# Substitutions in a minibinder against a Sulfolobaceae adenylate cyclase

The target was an adenylate cyclase from Sulfolobaceae.

Target sequence: MIEKEVKIVVEYPSLDELRESLEKELKLLDIEKQEDIYFNYVYRNFKITDEAVRIRVNNKGIELTYKGPKLHSSLKAREEISIIVNDLNKTIELLRKIGFYPVITIKKSRINYLDKSFIISLDLVENLGQFIEIEAISEISDQEIQNYTSSFIRKYKIKGKLTTKSYLELLIDKYEANPKSNSNTY

Starting minibinder: NPGATMEEIFQAAATRQFAASGGKLSDDEIIDTILEALKPYGLKEKAVRLALSVFLRDIRAAQ

Structure prediction before any mutation:
Amino acid sequence: MIEKEVKIVVEYPSLDELRESLEKELKLLDIEKQEDIYFNYVYRNFKITDEAVRIRVNNKGIELTYKGPKLHSSLKAREEISIIVNDLNKTIELLRKIGFYPVITIKKSRINYLDKSFIISLDLVENLGQFIEIEAISEISDQEIQNYTSSFIRKYKIKGKLTTKSYLELLIDKYEANPKSNSNTY
Amino acid sequence: NPGATMEEIFQAAATRQFAASGGKLSDDEIIDTILEALKPYGLKEKAVRLALSVFLRDIRAAQ
């Protein structure tokens, strides 16, 4: 499955203010806390190949995910393969034995809404700030998701910037700008 | 179905399948049936499963 989405780095309004507006008009789907452990690989550097391996822990369980390189310069579009696993520590141990090692853990709070053919995620990401992700539920054109995103930004008076960078990439950029911070091995 | 929002489609599908099951099937069983019926429309399974689980929860709470 190719994931197609848009990410907005939000300057204002606050996510609390956005939540108040969105809940008047959109269907709330869920609220979750995610702890994402990202791995690199000893035989190829995922920072160079633009790949990711992640374990996600939340109230629904534990998910192991592979994400392939970006397929698009202006949208977040990647191949994604995910499985549910039932033991966090054994999964980490298995990955270490075959050449993976943990590098960054990302914690976020996420609120999901449904609007038309899109899922709208309000993300508060530890050490990064506030973001909106807009994901298409169905096959749509790049123009269609971009048009929806522009209309959404105007309607809710959002000031921010679009990015194709993952939260992993954004954290790496932040830690490389301050190399004495808590970065491990990227 | 022409002109229906995605929310209306999911609400109607969840309501109909819940009623057809007599309230006896698990949410996963009901969702799997709906996903099979929606397969021709090329929807993202994880996103649809999330949305349907919410509509089924609301339907059960209203019983």

All structures here were modelled, and each effect on binding is a computed judgment of the predicted interface rather than a measurement.

## Round 1: K44→I

The substitution K44→I, in a loop of the binder, ranked worse than the starting design. The lysine had rested against the target's M1 and I137 and formed a salt bridge with its E135. Isoleucine kept that packing and a backbone hydrogen bond to I137, and it also reached target S138, but an uncharged side chain cannot pair with glutamate. The lost charge probably outweighed the gains, which included a backbone hydrogen bond between binder G42 and target E139.

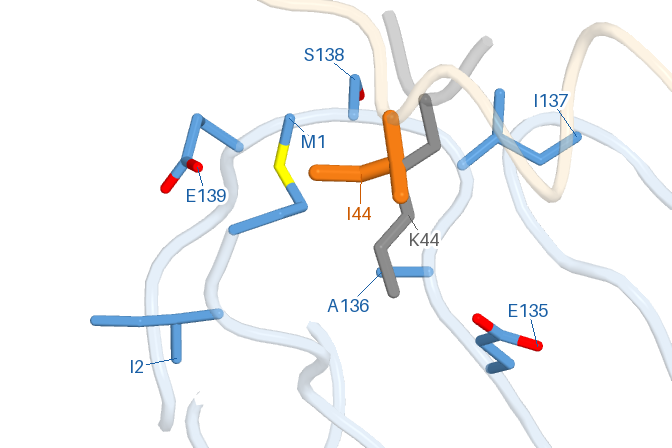
K44→I near target M1, E135, I137 and S138, with the old side chain in gray, the new one in orange and target residues in blue. Each close-up shows one of several predicted models, with close polar atoms joined by dashes; some don't hold up in repeat predictions, and the text doesn't count them.

## Round 2: K44→H

Predicted affinity fell with K44→H at the same loop position. Histidine retained the contacts with target M1 and I137, added packing against E3 and S138, and hydrogen-bonded to E139 and the backbone of A136. Like isoleucine, however, this mostly neutral residue made no salt bridge with target E135. Together, the two rounds suggested that a long, positive side chain suited this site better than extra contacts did. The starting design remained the running best.

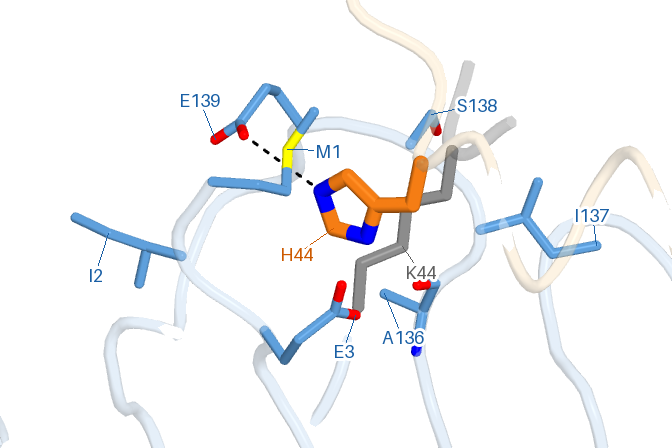
K44→H beside target M1, E3 and the stretch from A136 to E139.

## Round 3: V54→A

With V54→A, in the binder's third helix, the design ranked far better. Both valine and alanine lay against L29 on a target strand, so the differences appeared around them. Binder A51 now also met L29, binder L50 reached target N112, and binder R57 hydrogen-bonded to the L29 backbone.

A plausible reading is that the smaller side chain let the helix settle more closely against the strand. Alanine also favors a helical backbone more than valine does. The substitution was carried forward in the new running best.

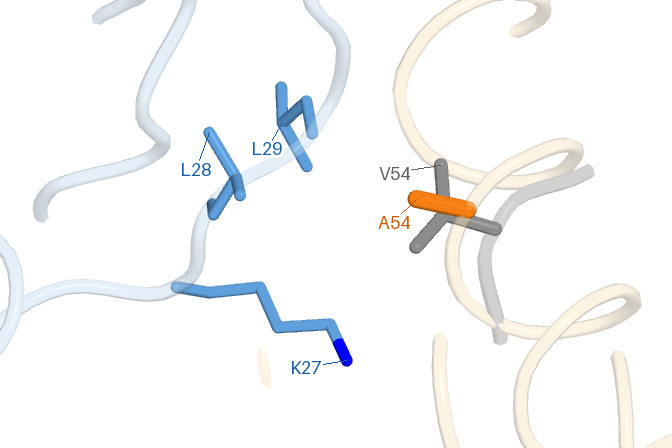
V54→A with target K27, L28 and L29.

## Round 4: F10→Y

In the first helix, F10→Y was predicted to weaken binding greatly. Either ring packed against target I137, and tyrosine's hydroxyl gained no hydrogen bond to the target. Elsewhere, despite some new packing, binder K44 lost its salt bridge with target E135, binder A51 left target L29, and binder R57 came close to the similarly charged target K27. Making room for a polar group beside a hydrophobic residue may have shifted the binder's fit.

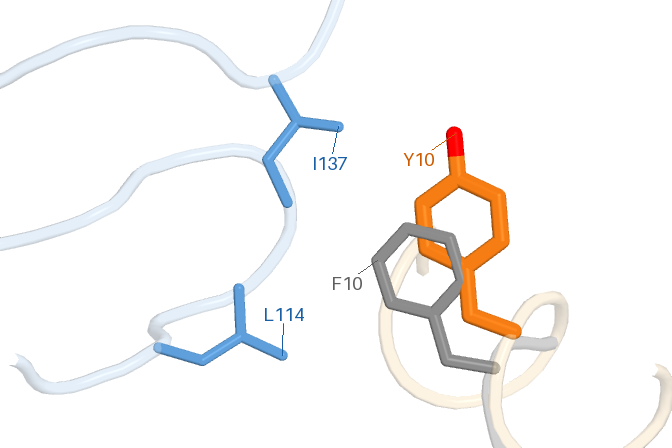
F10→Y alongside target L114 and I137.

## Round 5: F55→M

The variant carrying F55→M, in the third helix, was inferior to the running best by the score. Phenylalanine had contacted both K27 and L114 of the target, whereas methionine reached only K27. The contact between binder A51 and target L29 also disappeared. Methionine is hydrophobic, but its narrow, flexible chain apparently could not replace a broad ring spanning these target residues.

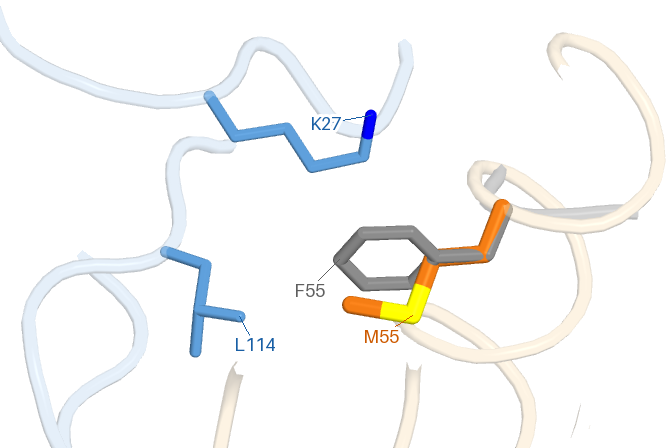
F55→M next to target K27 and L114.

## Round 6: F55→V

Placing valine at the same position, F55→V, was predicted to diminish binding. The short side chain lost target L114 and only grazed K27, and binder A51 again parted from target L29. Binder E7 picked up a contact with K27, while binder K46 approached another positive residue, target R56. Hydrophobic character alone seemed insufficient here without the reach of phenylalanine.

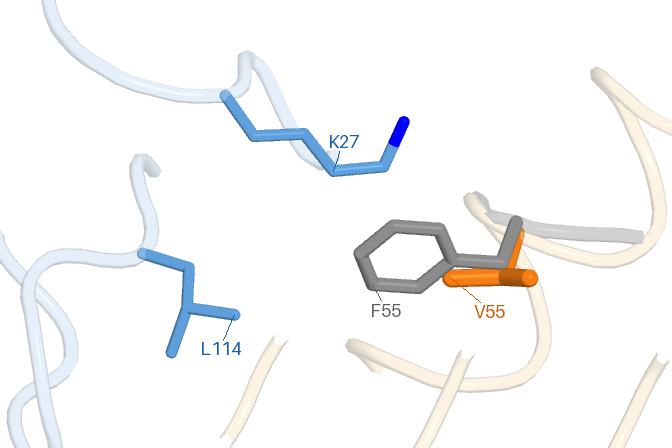
F55→V with the target's K27 and L114.

## Round 7: K46→Y

K46→Y, near the beginning of the third helix, lowered predicted affinity. Although it lay near the positive R54 of the target, the lysine had formed salt bridges with target E63 and E80. Tyrosine found no consistent partner on the target. The likely explanation is that attraction to the glutamates was worth more than any relief from the neighboring arginine, and a neutral ring offered nothing in exchange.

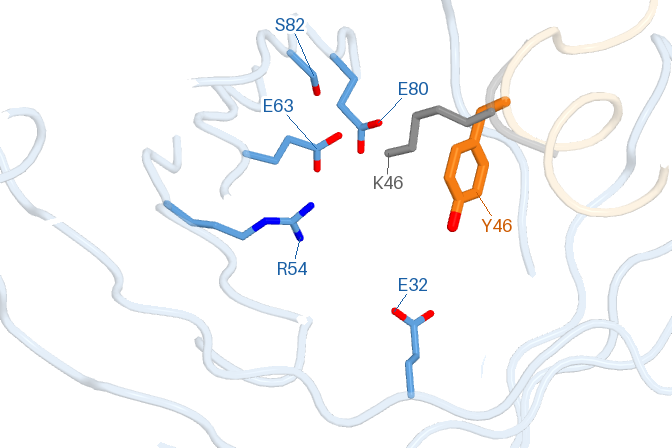
K46→Y among target E32, R54, E63, E80 and S82.

## Round 8: F55→N

A polar substitution in the third helix, F55→N, ranked worse than the running best. Asparagine hydrogen-bonded to target K27 but gave up the ring's packing against K27 and L114. Binder A47 gained a contact with target I119, and binder R57 bonded to the backbone of target L28, yet binder A51 lost target L29 once more. Methionine, valine and asparagine had all forfeited both L114 and that A51 contact, which suggested that the ring helped to seat the helix.

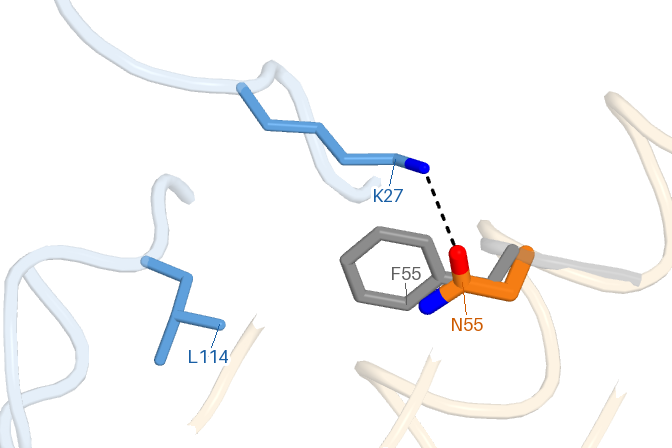
F55→N shown with target K27 and L114.

## Round 9: L50→N

Predicted affinity fell sharply with L50→N, in the middle of the third helix. Leucine had nestled among the target's strand residues L29, D30, N112 and I119. Asparagine exchanged all of that packing for a hydrogen bond to target K60, and the salt bridge from binder K44 to target E135 was lost as well. The two side chains are similar in size, but an amide is costly to withdraw from water and was probably a poor match for the nonpolar L29 and I119.

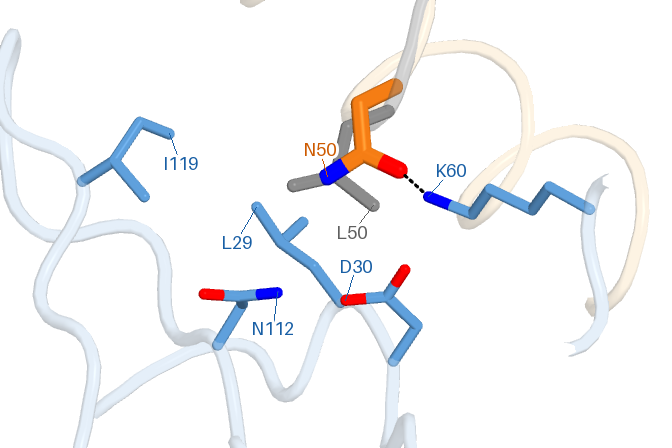
L50→N amid target L29, D30, K60, N112 and I119.

## Round 10: L43→I

The loop substitution L43→I proved inferior by the score. Leucine had packed against target I137 and S138, while isoleucine made only glancing contact with them and with target M1. Binder K44 also lost its pairing with target E135, and new packing by binder M6 and F10 did not compensate. Isoleucine has the same atoms as leucine but branches closer to the backbone, so shape appeared to matter in this loop.

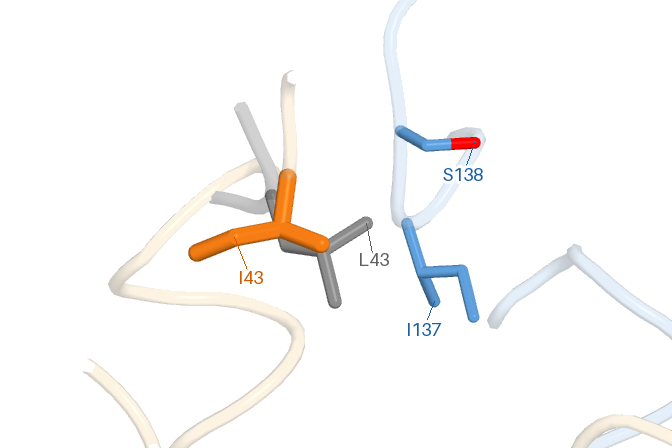
L43→I beside target I137 and S138.

## Round 11: M6→L

M6→L, in the first helix, left predicted affinity about the same. Leucine preserved methionine's contact with S117 in a target loop and added one with target I137. The site seemed to accept either hydrophobic side chain, and the added contact brought no clear benefit. The running best kept its methionine.

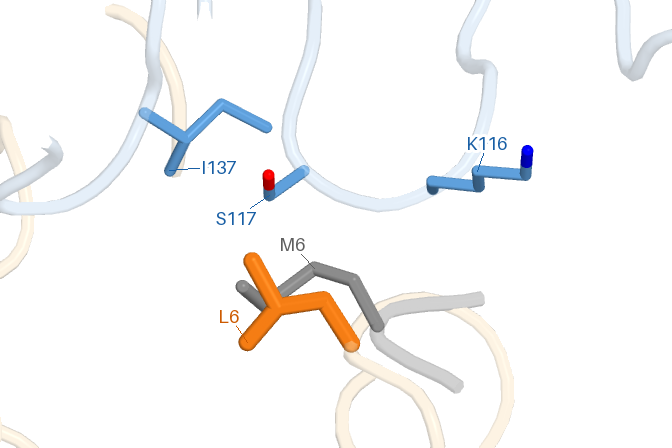
M6→L near target K116, S117 and I137.

## Round 12: A47→R

Introducing A47→R into the third helix was predicted to weaken binding. Alanine had sat against target I137. Arginine instead lay along target I119 and E135, forming a salt bridge with the latter. Binder T5 and E7 gained contacts with target K116, but binder A51 lost target L29. The new contacts looked favorable and did not readily explain the result, though the bulky arginine may have disturbed a close fit that alanine allowed.

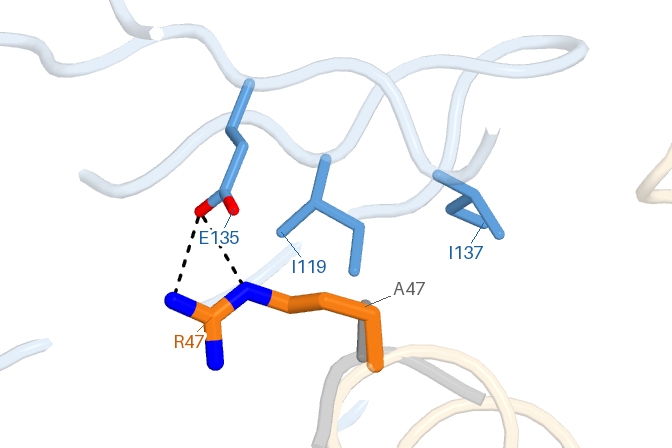
A47→R with target I119, E135 and I137.

## Round 13: L50→V

The design with L50→V, in the third helix, ranked worse. Valine merely brushed target L29 and D30 and no longer reached N112 or I119, while binder R57 moved near the positive K27 of the target. The penalty was less severe than with asparagine. That pattern suggested that position 50 needed both a nonpolar side chain and enough length to cover this patch, and valine supplied only the first.

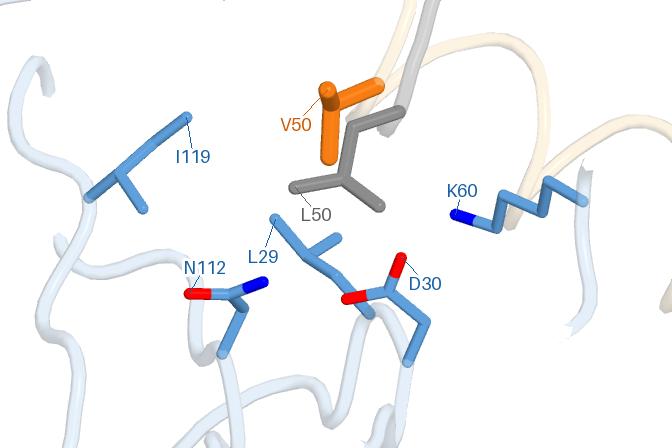
L50→V with target L29, D30, K60, N112 and I119.

## Round 14: E7→Y

By the score, E7→Y in the first helix was roughly level with the running best. Glutamate had only skimmed target K27 and L114, and tyrosine packed against both. Binder M6 also gained target K116, and binder A47 gained target I119. The contacts did not explain why this fuller packing went unrewarded, and the substitution was not kept.

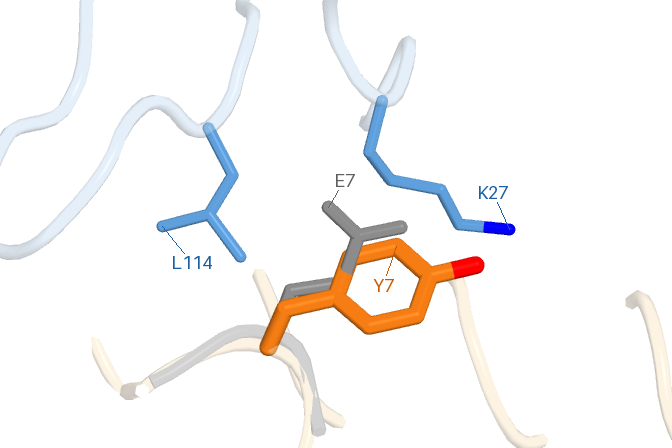
E7→Y next to target K27 and L114.

## Round 15: V48→A

Predicted affinity rose with V48→A, in the third helix. Neither valine nor alanine made more than faint contact with target I137, so the effect was probably indirect. At the binder's N-terminal end, T5 gained packing against target K116, and M6 gained packing against target I137 and a backbone hydrogen bond to target S117.

The smaller, helix-favoring residue may have let the binder's helices adjust against the target. The salt bridge between binder K44 and target E135 was lost, showing that a design could rank better without it. V48→A joined V54→A in the running best.

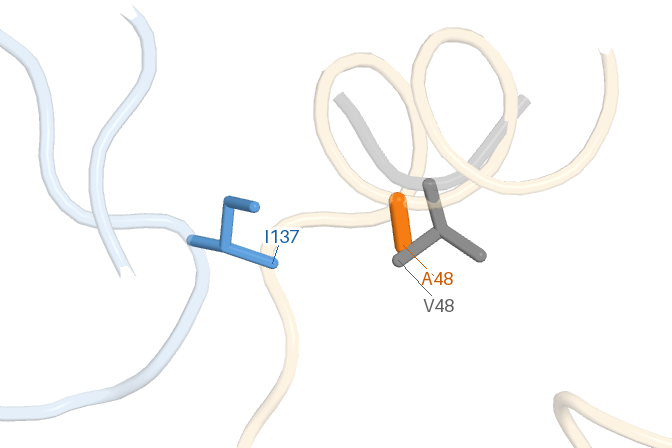
V48→A beside target I137.

## Round 16: G42→K

The loop substitution G42→K ranked about the same as the new running best. Glycine had made a backbone-to-backbone hydrogen bond with target E139. Lysine packed against that residue instead, without forming a salt bridge, and binder K44 gained packing against target E135. These changes may have roughly cancelled, as opposite charges on flexible loops need not pair. Glycine was retained.

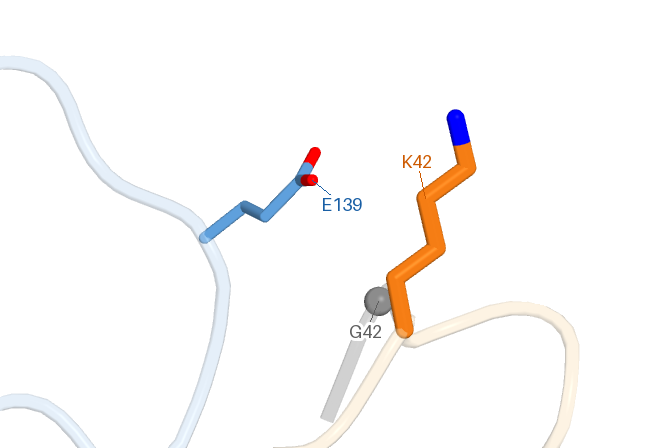
G42→K alongside target E139.

## Round 17: A48→W

A48→W, in the third helix, was predicted to diminish binding. Where alanine had scarcely reached target I137, tryptophan packed against it and hydrogen-bonded to its backbone. The neighboring binder loop, however, lost contacts: the backbone bonds from G42 to target E139 and from K44 to target I137 vanished, as did the packing of L43 against target S138. The large ring probably pushed the loop away, consistent with alanine outranking both larger residues at this position.

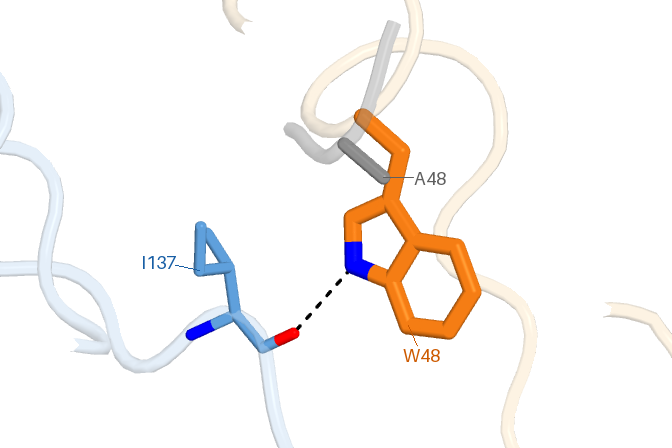
A48→W with target I137.

## The final design

The best design overall carried V54→A and V48→A. It ranked far better than the starting design, and its interface was predicted with confidence.

Final sequence: NPGATMEEIFQAAATRQFAASGGKLSDDEIIDTILEALKPYGLKEKAARLALSAFLRDIRAAQ

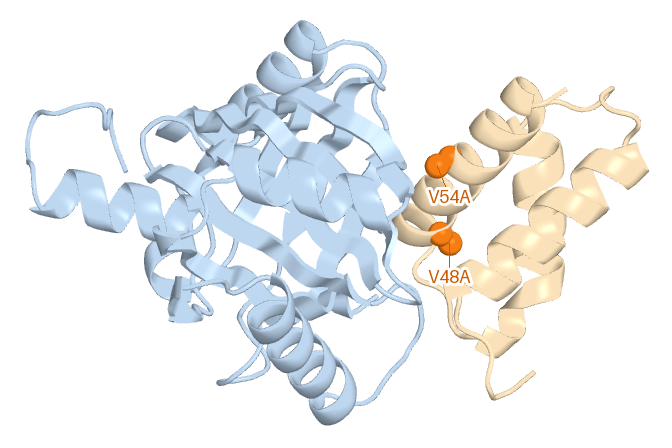
The whole final complex, with the target in pale blue, the binder in pale orange and the side chains from V48→A and V54→A as orange spheres.

## What this target wants from a binder

The predictions favored a third helix lying close against the target's strands. Binder position 50 did best with leucine, long and nonpolar enough to cover target L29, D30 and N112, and position 55 with a phenylalanine spanning target K27 and L114. Around these anchors, alanine was preferred at binder positions 47, 48 and 54, with the largest gain at 54, opposite target L29.

Lysine was favored at binder position 46, where it paired with target E63, and at 44, although its salt bridge to target E135 was dispensable. Binder D58 paired with target K27 but was never varied. In the binder's loop, the preferred arrangement had L43 against target S138 and backbone hydrogen bonds to target I137 and E139. In the first helix, phenylalanine was strongly preferred to tyrosine at position 10, beside target I137, while the substitutions tried at 6 and 7, like the one at loop position 42, made little difference.

The predictions argued against polar groups at binder positions 10, 50 and 55, shorter or slimmer anchors, branching near the backbone at 43, removal of the lysines at 44 and 46, and bulk at the alanine positions. Extra contacts at a substituted residue were a poor guide on their own: both gains came from smaller side chains, with the new contacts appearing elsewhere in the interface.